The starting design was a 92-residue minibinder of three helices, modelled with its first two helices lying against the largely helical small subunit of bacterial exodeoxyribonuclease VII.

Target sequence: MSEKKMTYTKAMAELQDIVSHIEKADIDVDILADKVKRAIFLIKFCREKLYATDKEIKKVLSEIEEMSEQQNKVKDNEP

Starting binder sequence: MSEAERELEEIKERLKGVENKLPIEKEDELRRMKEEGVSPEAREEAEEEIEEIIELIREAIEAIEEDMEVLEEEGLEDVEELIEEVIEEEKS

A model of the two together, with the target as the first chain:
């Protein structure tokens, strides 16, 4: 069990909790500012994770496509 | 259209709702403070703090709307190193 590792799932869950708090709470300047600053960090973290994951997936797909292209010249009978 | 992208879009819409409501709640809170006898100076400081919170919410919305290229330029961290390595492989 990771003790300090933040994952996309944990970050998103915390972000959703913060947004719910912001939506329902009366204005409490000290608490609200801290919550929103945390939300900004979590949003950027989630966005960076999605971008990195998307790039990794596209890299893998490109590698598979290149390998298939090299093999495909031999396996021309596939649909 | 990943499920994660949909989750962020929902967060953005909810934050936009908050952005629309906060100016109204700001005026209500300032009115309440005046009725309670809070000094004009303290009310003015509270107003400025609430306006800063509204700006922070706009930043949160913009962070979700940010282009991937802009994120890449601003994020000179571990993520950028990984991305650069992938880009160089695509060039060869």
């Amino acid at each position: 069990m990771s003790e300090k590792k933040m994952t996309y799932t944990k970050a998103m869950a915390e972000l959703q909790d913060i947004v719910s708090h912001i939506e329902k709470a009366d204005i409490d300047v000290d608490i609200l500012a801290d919550k929103v600053k945390r939300a900004i960090f979590l949003i950027k973290f989630c966005r960076e994770k999605l971008y990195a994951t998307d790039k990794e997936i596209k890299k893998v797909l490109s590698e598979i496509e290149e390998m298939s292209e090299q093999q495909n010249k031999v396996k021309d009978n596939e649909p | 259209m990943s499920e994660a992208e949909r989750e962020l879009e929902e967060i953005k819409e909810r934050l936009k709702g908050v952005e629309n409501k906060l100016p109204i709640e700001k005026e209500d809170e300032l009115r309440r403070m005046k009725e309670e006898g809070v000094s004009p100076e303290a009310r003015e400081e509270a107003e400025e703090e609430i306006e800063e919170i509204i700006e922070l919410i706009r930043e949160a919305i913009e962070a979700i709307e940010e282009d991937m290229e802009v994120l890449e330029e601003e994020g000179l961290e571990d993520v950028e190193e990984l991305i650069e390595e992938v880009i160089e492989e695509e060039k060869s």

Along binder helix 1, A4, L8, I11, L15, V18 and L22 covered a mostly hydrophobic strip of the target running from Y8 to I27. Helix 2 placed I50, I53, L56, I57 and I64 against target V29, L32, A33, V36, I40 and I43, and its far end reached target R47 and Y51. Helix 3 made no steady contact.

All structures and outcomes described here were computed, and no affinity was measured. Each trial introduced one or two mutations into the reference, meaning the best design up to that point, and was judged against it.

Trial 1 introduced K91D in helix 3, and predicted binding was essentially unchanged. Neither lysine nor aspartate held a contact with the target, which probably explains why the charge could be reversed. A salt bridge appeared between binder E66 and target R47 without evident benefit, and the starting design remained the reference.

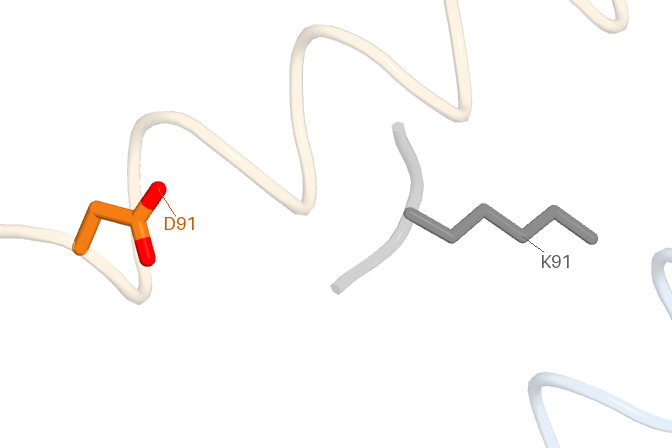
K91D, with the old binder laid onto the new pose and no target residue near enough to draw; close-ups show the old side chain in gray, the new one in orange and target residues in blue. Only one of the repeated predictions is pictured each time, with dashes for its possible hydrogen bonds; the discussion ignores those that don't recur across predictions.

In trial 2, R14Y/V86D made the design far less likely to bind, by the model. In helix 1, R14 had rested against target V19 and E23, hydrogen-bonded to S20 and formed a salt bridge with E23, whereas V86 in helix 3 had no lasting contact. The variant could not be placed on the target with confidence. Tyrosine lacks the charge for that salt bridge, and aspartate may have disturbed helix 3, but the two effects were not separated. Both mutations were discarded.

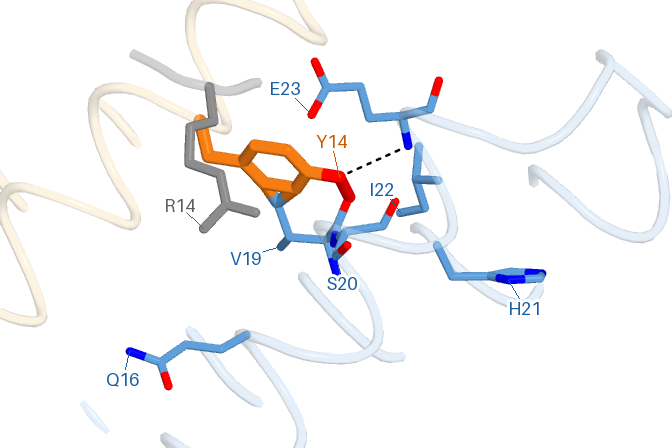
R14Y beside target Q16, V19, S20, H21, I22 and E23.

Trial 3 tested L71I, late in helix 2, which was predicted to be tolerated. Isoleucine leaned on target R47 as leucine had, suggesting that either hydrophobic shape suited the aliphatic part of the arginine. The reference did not change.

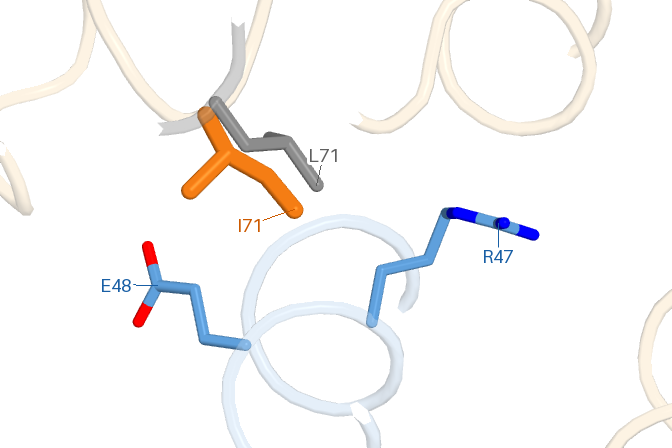
L71I with target R47 and E48.

With A63M in helix 2, trial 4 left predicted binding about where it was. Alanine had touched target K44, and the longer methionine reached I43 as well, while binder L15 lost its contact with target V19. The extra reach brought no net advantage, and alanine was retained.

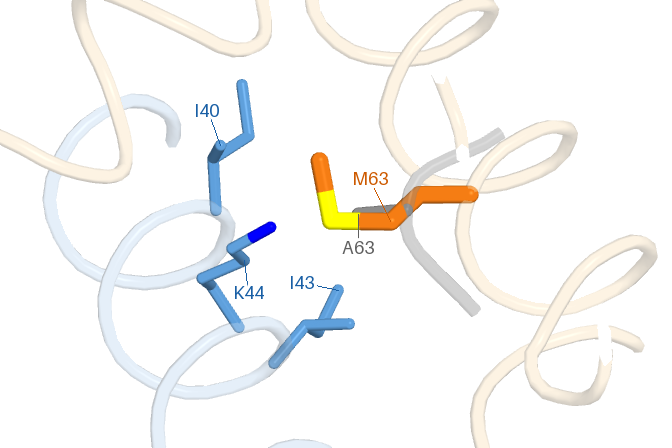
A63M near target I40, I43 and K44.

Trial 5 combined E49V/E89K, and predicted binding was weaker. E49 in helix 2 had lain against target V29, but valine kept no stable contact there despite being more hydrophobic. Position 89 in helix 3, previously free of the target, now grazed target S68 and N72 as the binder adopted a different pose. The loss could not be assigned to either mutation alone, and neither was kept.

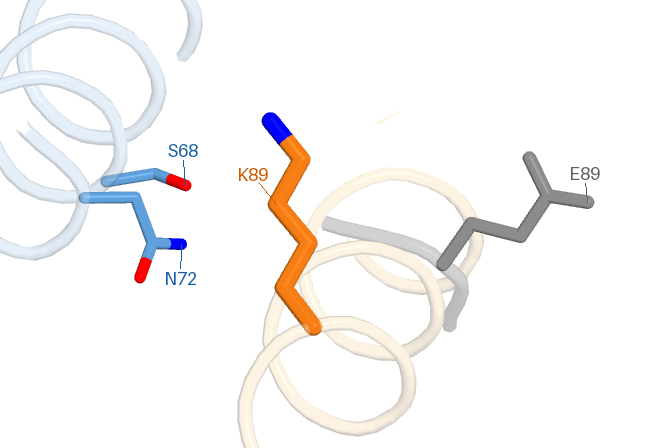
E89K with target S68 and N72, the old binder superimposed on the new pose.

The variant of trial 6, I50Y/I53A, was expected to be a stronger binder. Both sites lay in helix 2, where I50 had contacted target I27 and V29, and I53 had contacted V29, L32 and A33. Afterwards Y50 retained only V29 and A53 only L32, but the pose shifted. Binder L22 met target L32, binder L56 met target A33, and binder E52 formed a salt bridge with target K37. In exchange, binder A4, E7 and I11 gave up interactions with target L50, Y8 and V19, respectively. Enlarging one side chain and shrinking another a turn away may have let the helix settle more favorably, although the gain could be credited only to the pair. This design became the reference.

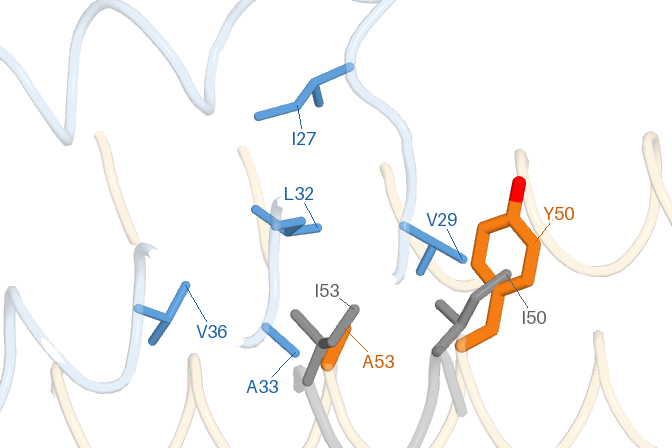
I50Y/I53A among target I27, V29, L32, A33 and V36.

In trial 7, K21R in helix 1 was predicted to be advantageous. Lysine had donated a hydrogen bond to the backbone of target E23, and arginine bonded to the backbone of both I22 and E23. These residues lay at the end of a target helix, where carbonyl groups typically lack helical partners, and the broad guanidinium group was plausibly better able to span them. R21 was carried forward with Y50 and A53.

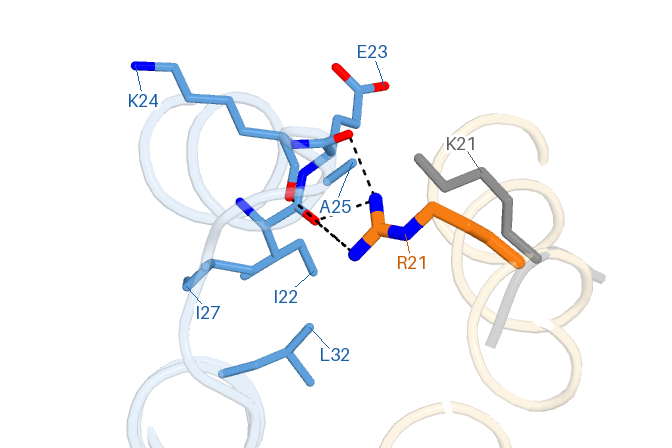
K21R with target I22, E23, K24, A25, I27 and L32.

Trial 8 placed E59N/I64R in helix 2, and predicted binding was much weaker. E59 had packed against target I40, which the shorter asparagine only brushed. R64 kept the contact that isoleucine had made with target I43 and added packing and a backbone hydrogen bond with target R47, but it also brought a positive charge close to that arginine. The pose shifted, restoring some contacts at the start of helix 1, while binder A63 lost target I43, binder E66 lost its salt bridge to R47 and binder D67 no longer packed there. Charge repulsion at a formerly hydrophobic position was a likely contributor, though I64R was not tested alone. The pair was rejected.

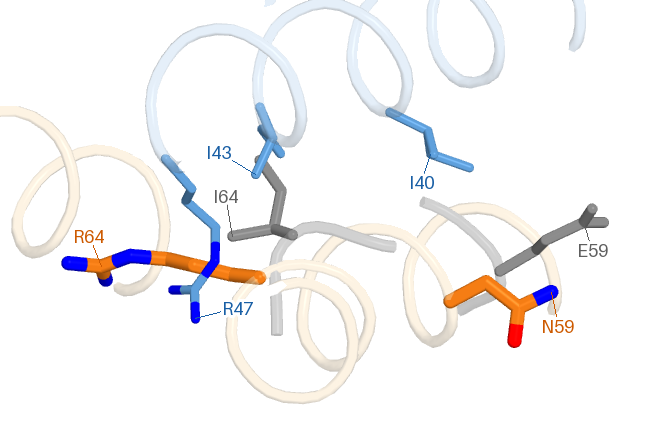
E59N/I64R with target I40, I43 and R47, the old binder laid onto the new pose.

E66D, in trial 9, made no appreciable difference to predicted binding. This helix 2 position formed a salt bridge with target R47 as either glutamate or aspartate, so the pairing seemed to accept a shorter acid. The reference kept E66.

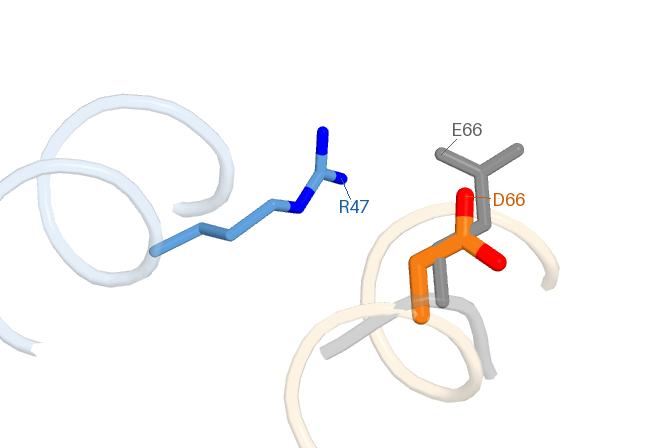
E66D beside target R47.

Trial 10 made the same exchange in helix 1, E7D, which was predicted to be tolerated. In the reference, E7 only skimmed target M12 and Q16, and aspartate did likewise. There was apparently little to gain or lose by shortening it, and the mutation was not adopted.

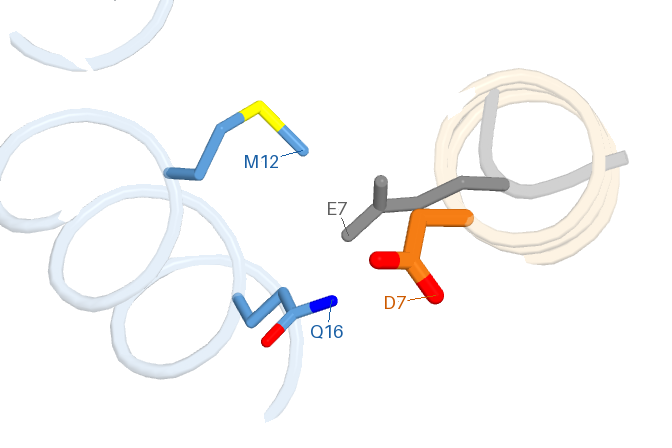
E7D with target M12 and Q16.

In trial 11, Y50E/L76N gave a design that the model considered less likely to bind. Glutamate still lay against target V29 but offered that nonpolar side chain a charged neighbor in place of an aromatic ring. In helix 3, L76 had rested on target D54, a contact that asparagine did not maintain. The pose shifted, and although helix 1 recovered some of its original contacts, the salt bridges from binder E52, D67 and E74 to target K37, R47 and K58, respectively, were lost. Either mutation could have contributed, and the reference stood.

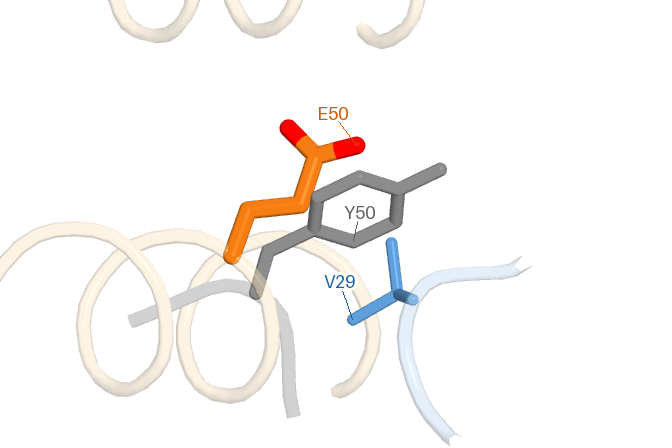
Y50E next to target V29.

Trial 12 introduced Y50D alone, and it was predicted to be damaging. Aspartate scarcely reached target V29, and a renewed contact between binder A53 and target L32 did not compensate. Together with the preceding trial, this suggested that position 50 needed nonpolar bulk and was poorly served by an acid. It did not establish that tyrosine by itself surpassed the original isoleucine. Y50 stayed in place.

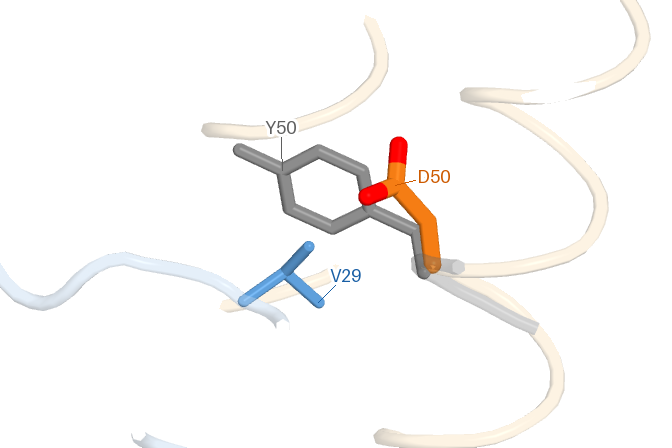
Y50D next to target V29.

Trial 13 tested V70F, toward the end of helix 2, and predicted binding was stronger. Valine had made only glancing contact with target R47, whereas phenylalanine packed against target L50, Y51 and D54. The larger ring appeared to cover a partly hydrophobic patch beyond the reach of valine. Elsewhere, binder R14 gained a hydrogen bond to target Q16, binder E59 a salt bridge with target K44, and binder V86 a contact with target L50. F70 joined the reference.

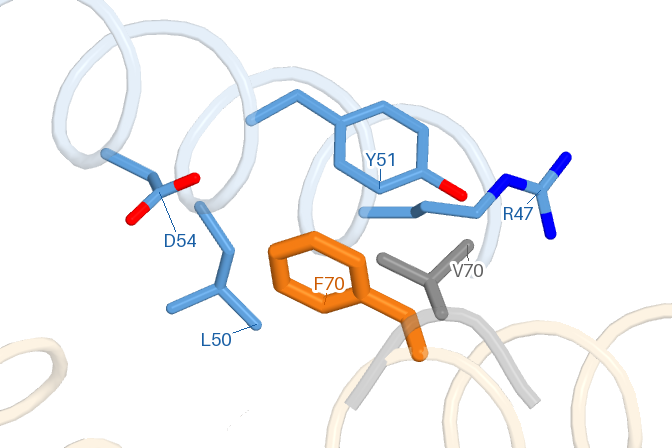
V70F with target R47, L50, Y51 and D54.

With E90N, near the end of helix 3, the design in trial 14 was expected to be a weaker binder. E90 had lain against target T7 and Y8 and hydrogen-bonded to the backbone of Y8 and T9 and to the T9 side chain. A carboxylate suits such a site at the start of a helix, where backbone NH groups are exposed, and the shorter, neutral asparagine presumably could not fill that role. It held no persistent contact, binder L82 came away from target L50 and T53, and the bond from binder R14 to target Q16 disappeared. E90 was retained.

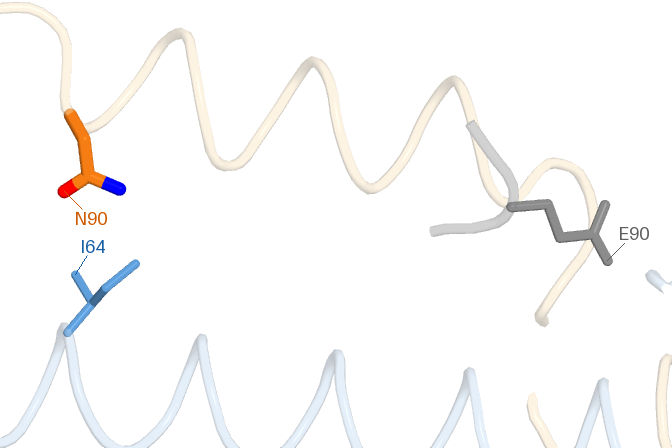
E90N with target I64, the old binder superimposed on the new pose.

Trial 15 reversed a charge in helix 2 with E52R, and predicted binding stayed about the same. The salt bridge with target K37 was lost and arginine found no steady partner, while binder I83 and E90 gained contacts with target Y8 and K49, respectively. Either the bridge contributed little or the new contacts offset its loss. The reference was left as it was.

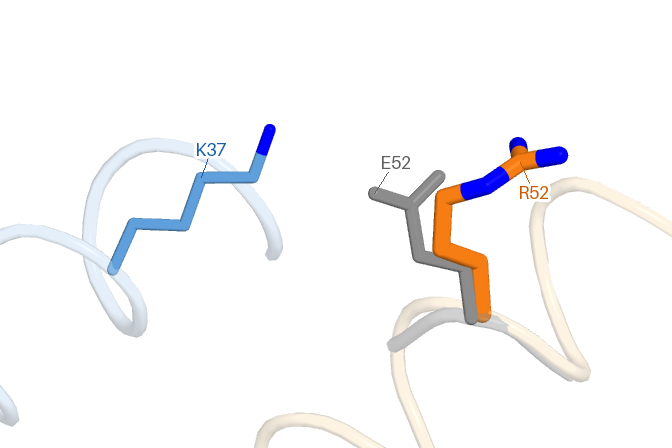
E52R near target K37.

In trial 16, R21E in helix 1 weakened predicted binding. The hydrogen bonds to the backbone of target I22 and E23 vanished, as would be expected of a carboxylate, which cannot donate to carbonyl groups. Binder R14 also lost its bond to target Q16, and binder E59 lost target I40 and K44, while new packing on target Y8, V29 and L32 did not make up the difference. Arginine had thus outperformed both lysine and glutamate, consistent with a site that preferred a broad, positively charged donor. The mutation was discarded.

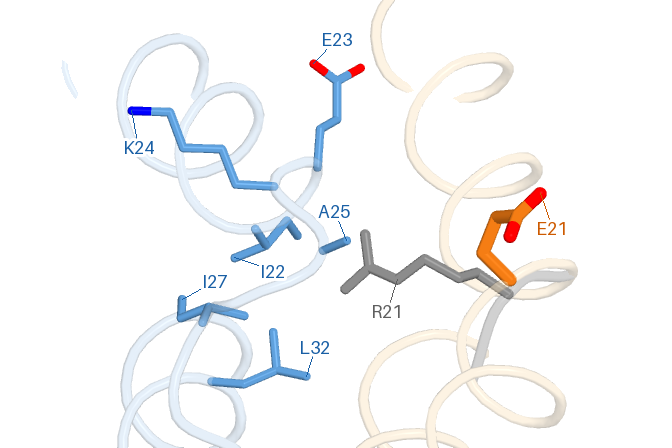
R21E with target I22, E23, K24, A25, I27 and L32.

The best design overall was that of trial 13, which carried K21R/I50Y/I53A/V70F. Its predicted binding was far stronger than that of the starting design, and its interface, modelled with confidence, involved all three helices.

Final binder sequence: MSEAERELEEIKERLKGVENRLPIEKEDELRRMKEEGVSPEAREEAEEEYEEAIELIREAIEAIEEDMEFLEEEGLEDVEELIEEVIEEEKS

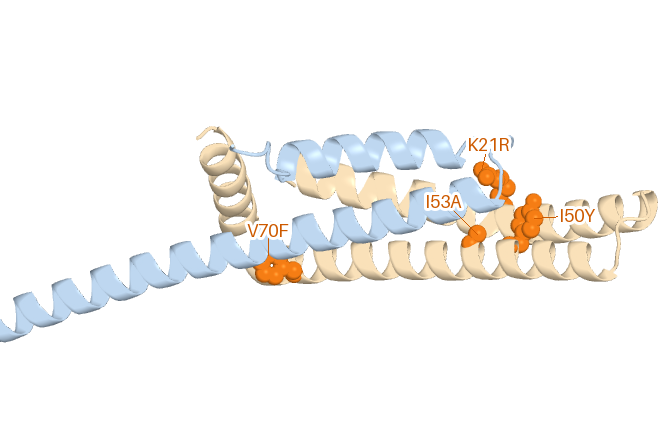
The whole final complex, with the target in pale blue, the binder in pale orange and the side chains that differ from the start as orange spheres.

Taken together, the predictions favored a binder that covered the hydrophobic faces of the target helices and supplied polar partners at their ends. Nonpolar coverage came from binder L8, I11, V18 and L22 in helix 1, L56, I57 and I64 in helix 2, and L82 and V86 in helix 3, although none of these was mutated alone. The clearest single-position preferences were for arginine at binder position 21, facing the backbone of target I22 and E23; glutamate at 90, facing target Y8 and T9; and an aromatic ring at 70, over target L50 and Y51. Tyrosine at 50 and alanine at 53 were favored as a pair beside target V29 and L32. Binder positions 7, 52, 63, 66, 71 and 91 accepted the substitutions tried without gain. The predictions disfavored an acid at 21 or 50 and asparagine at 90. On the less direct evidence of paired mutations, they also favored keeping binder R14 opposite target E23, and keeping position 64 hydrophobic, with no positive charge beside target R47.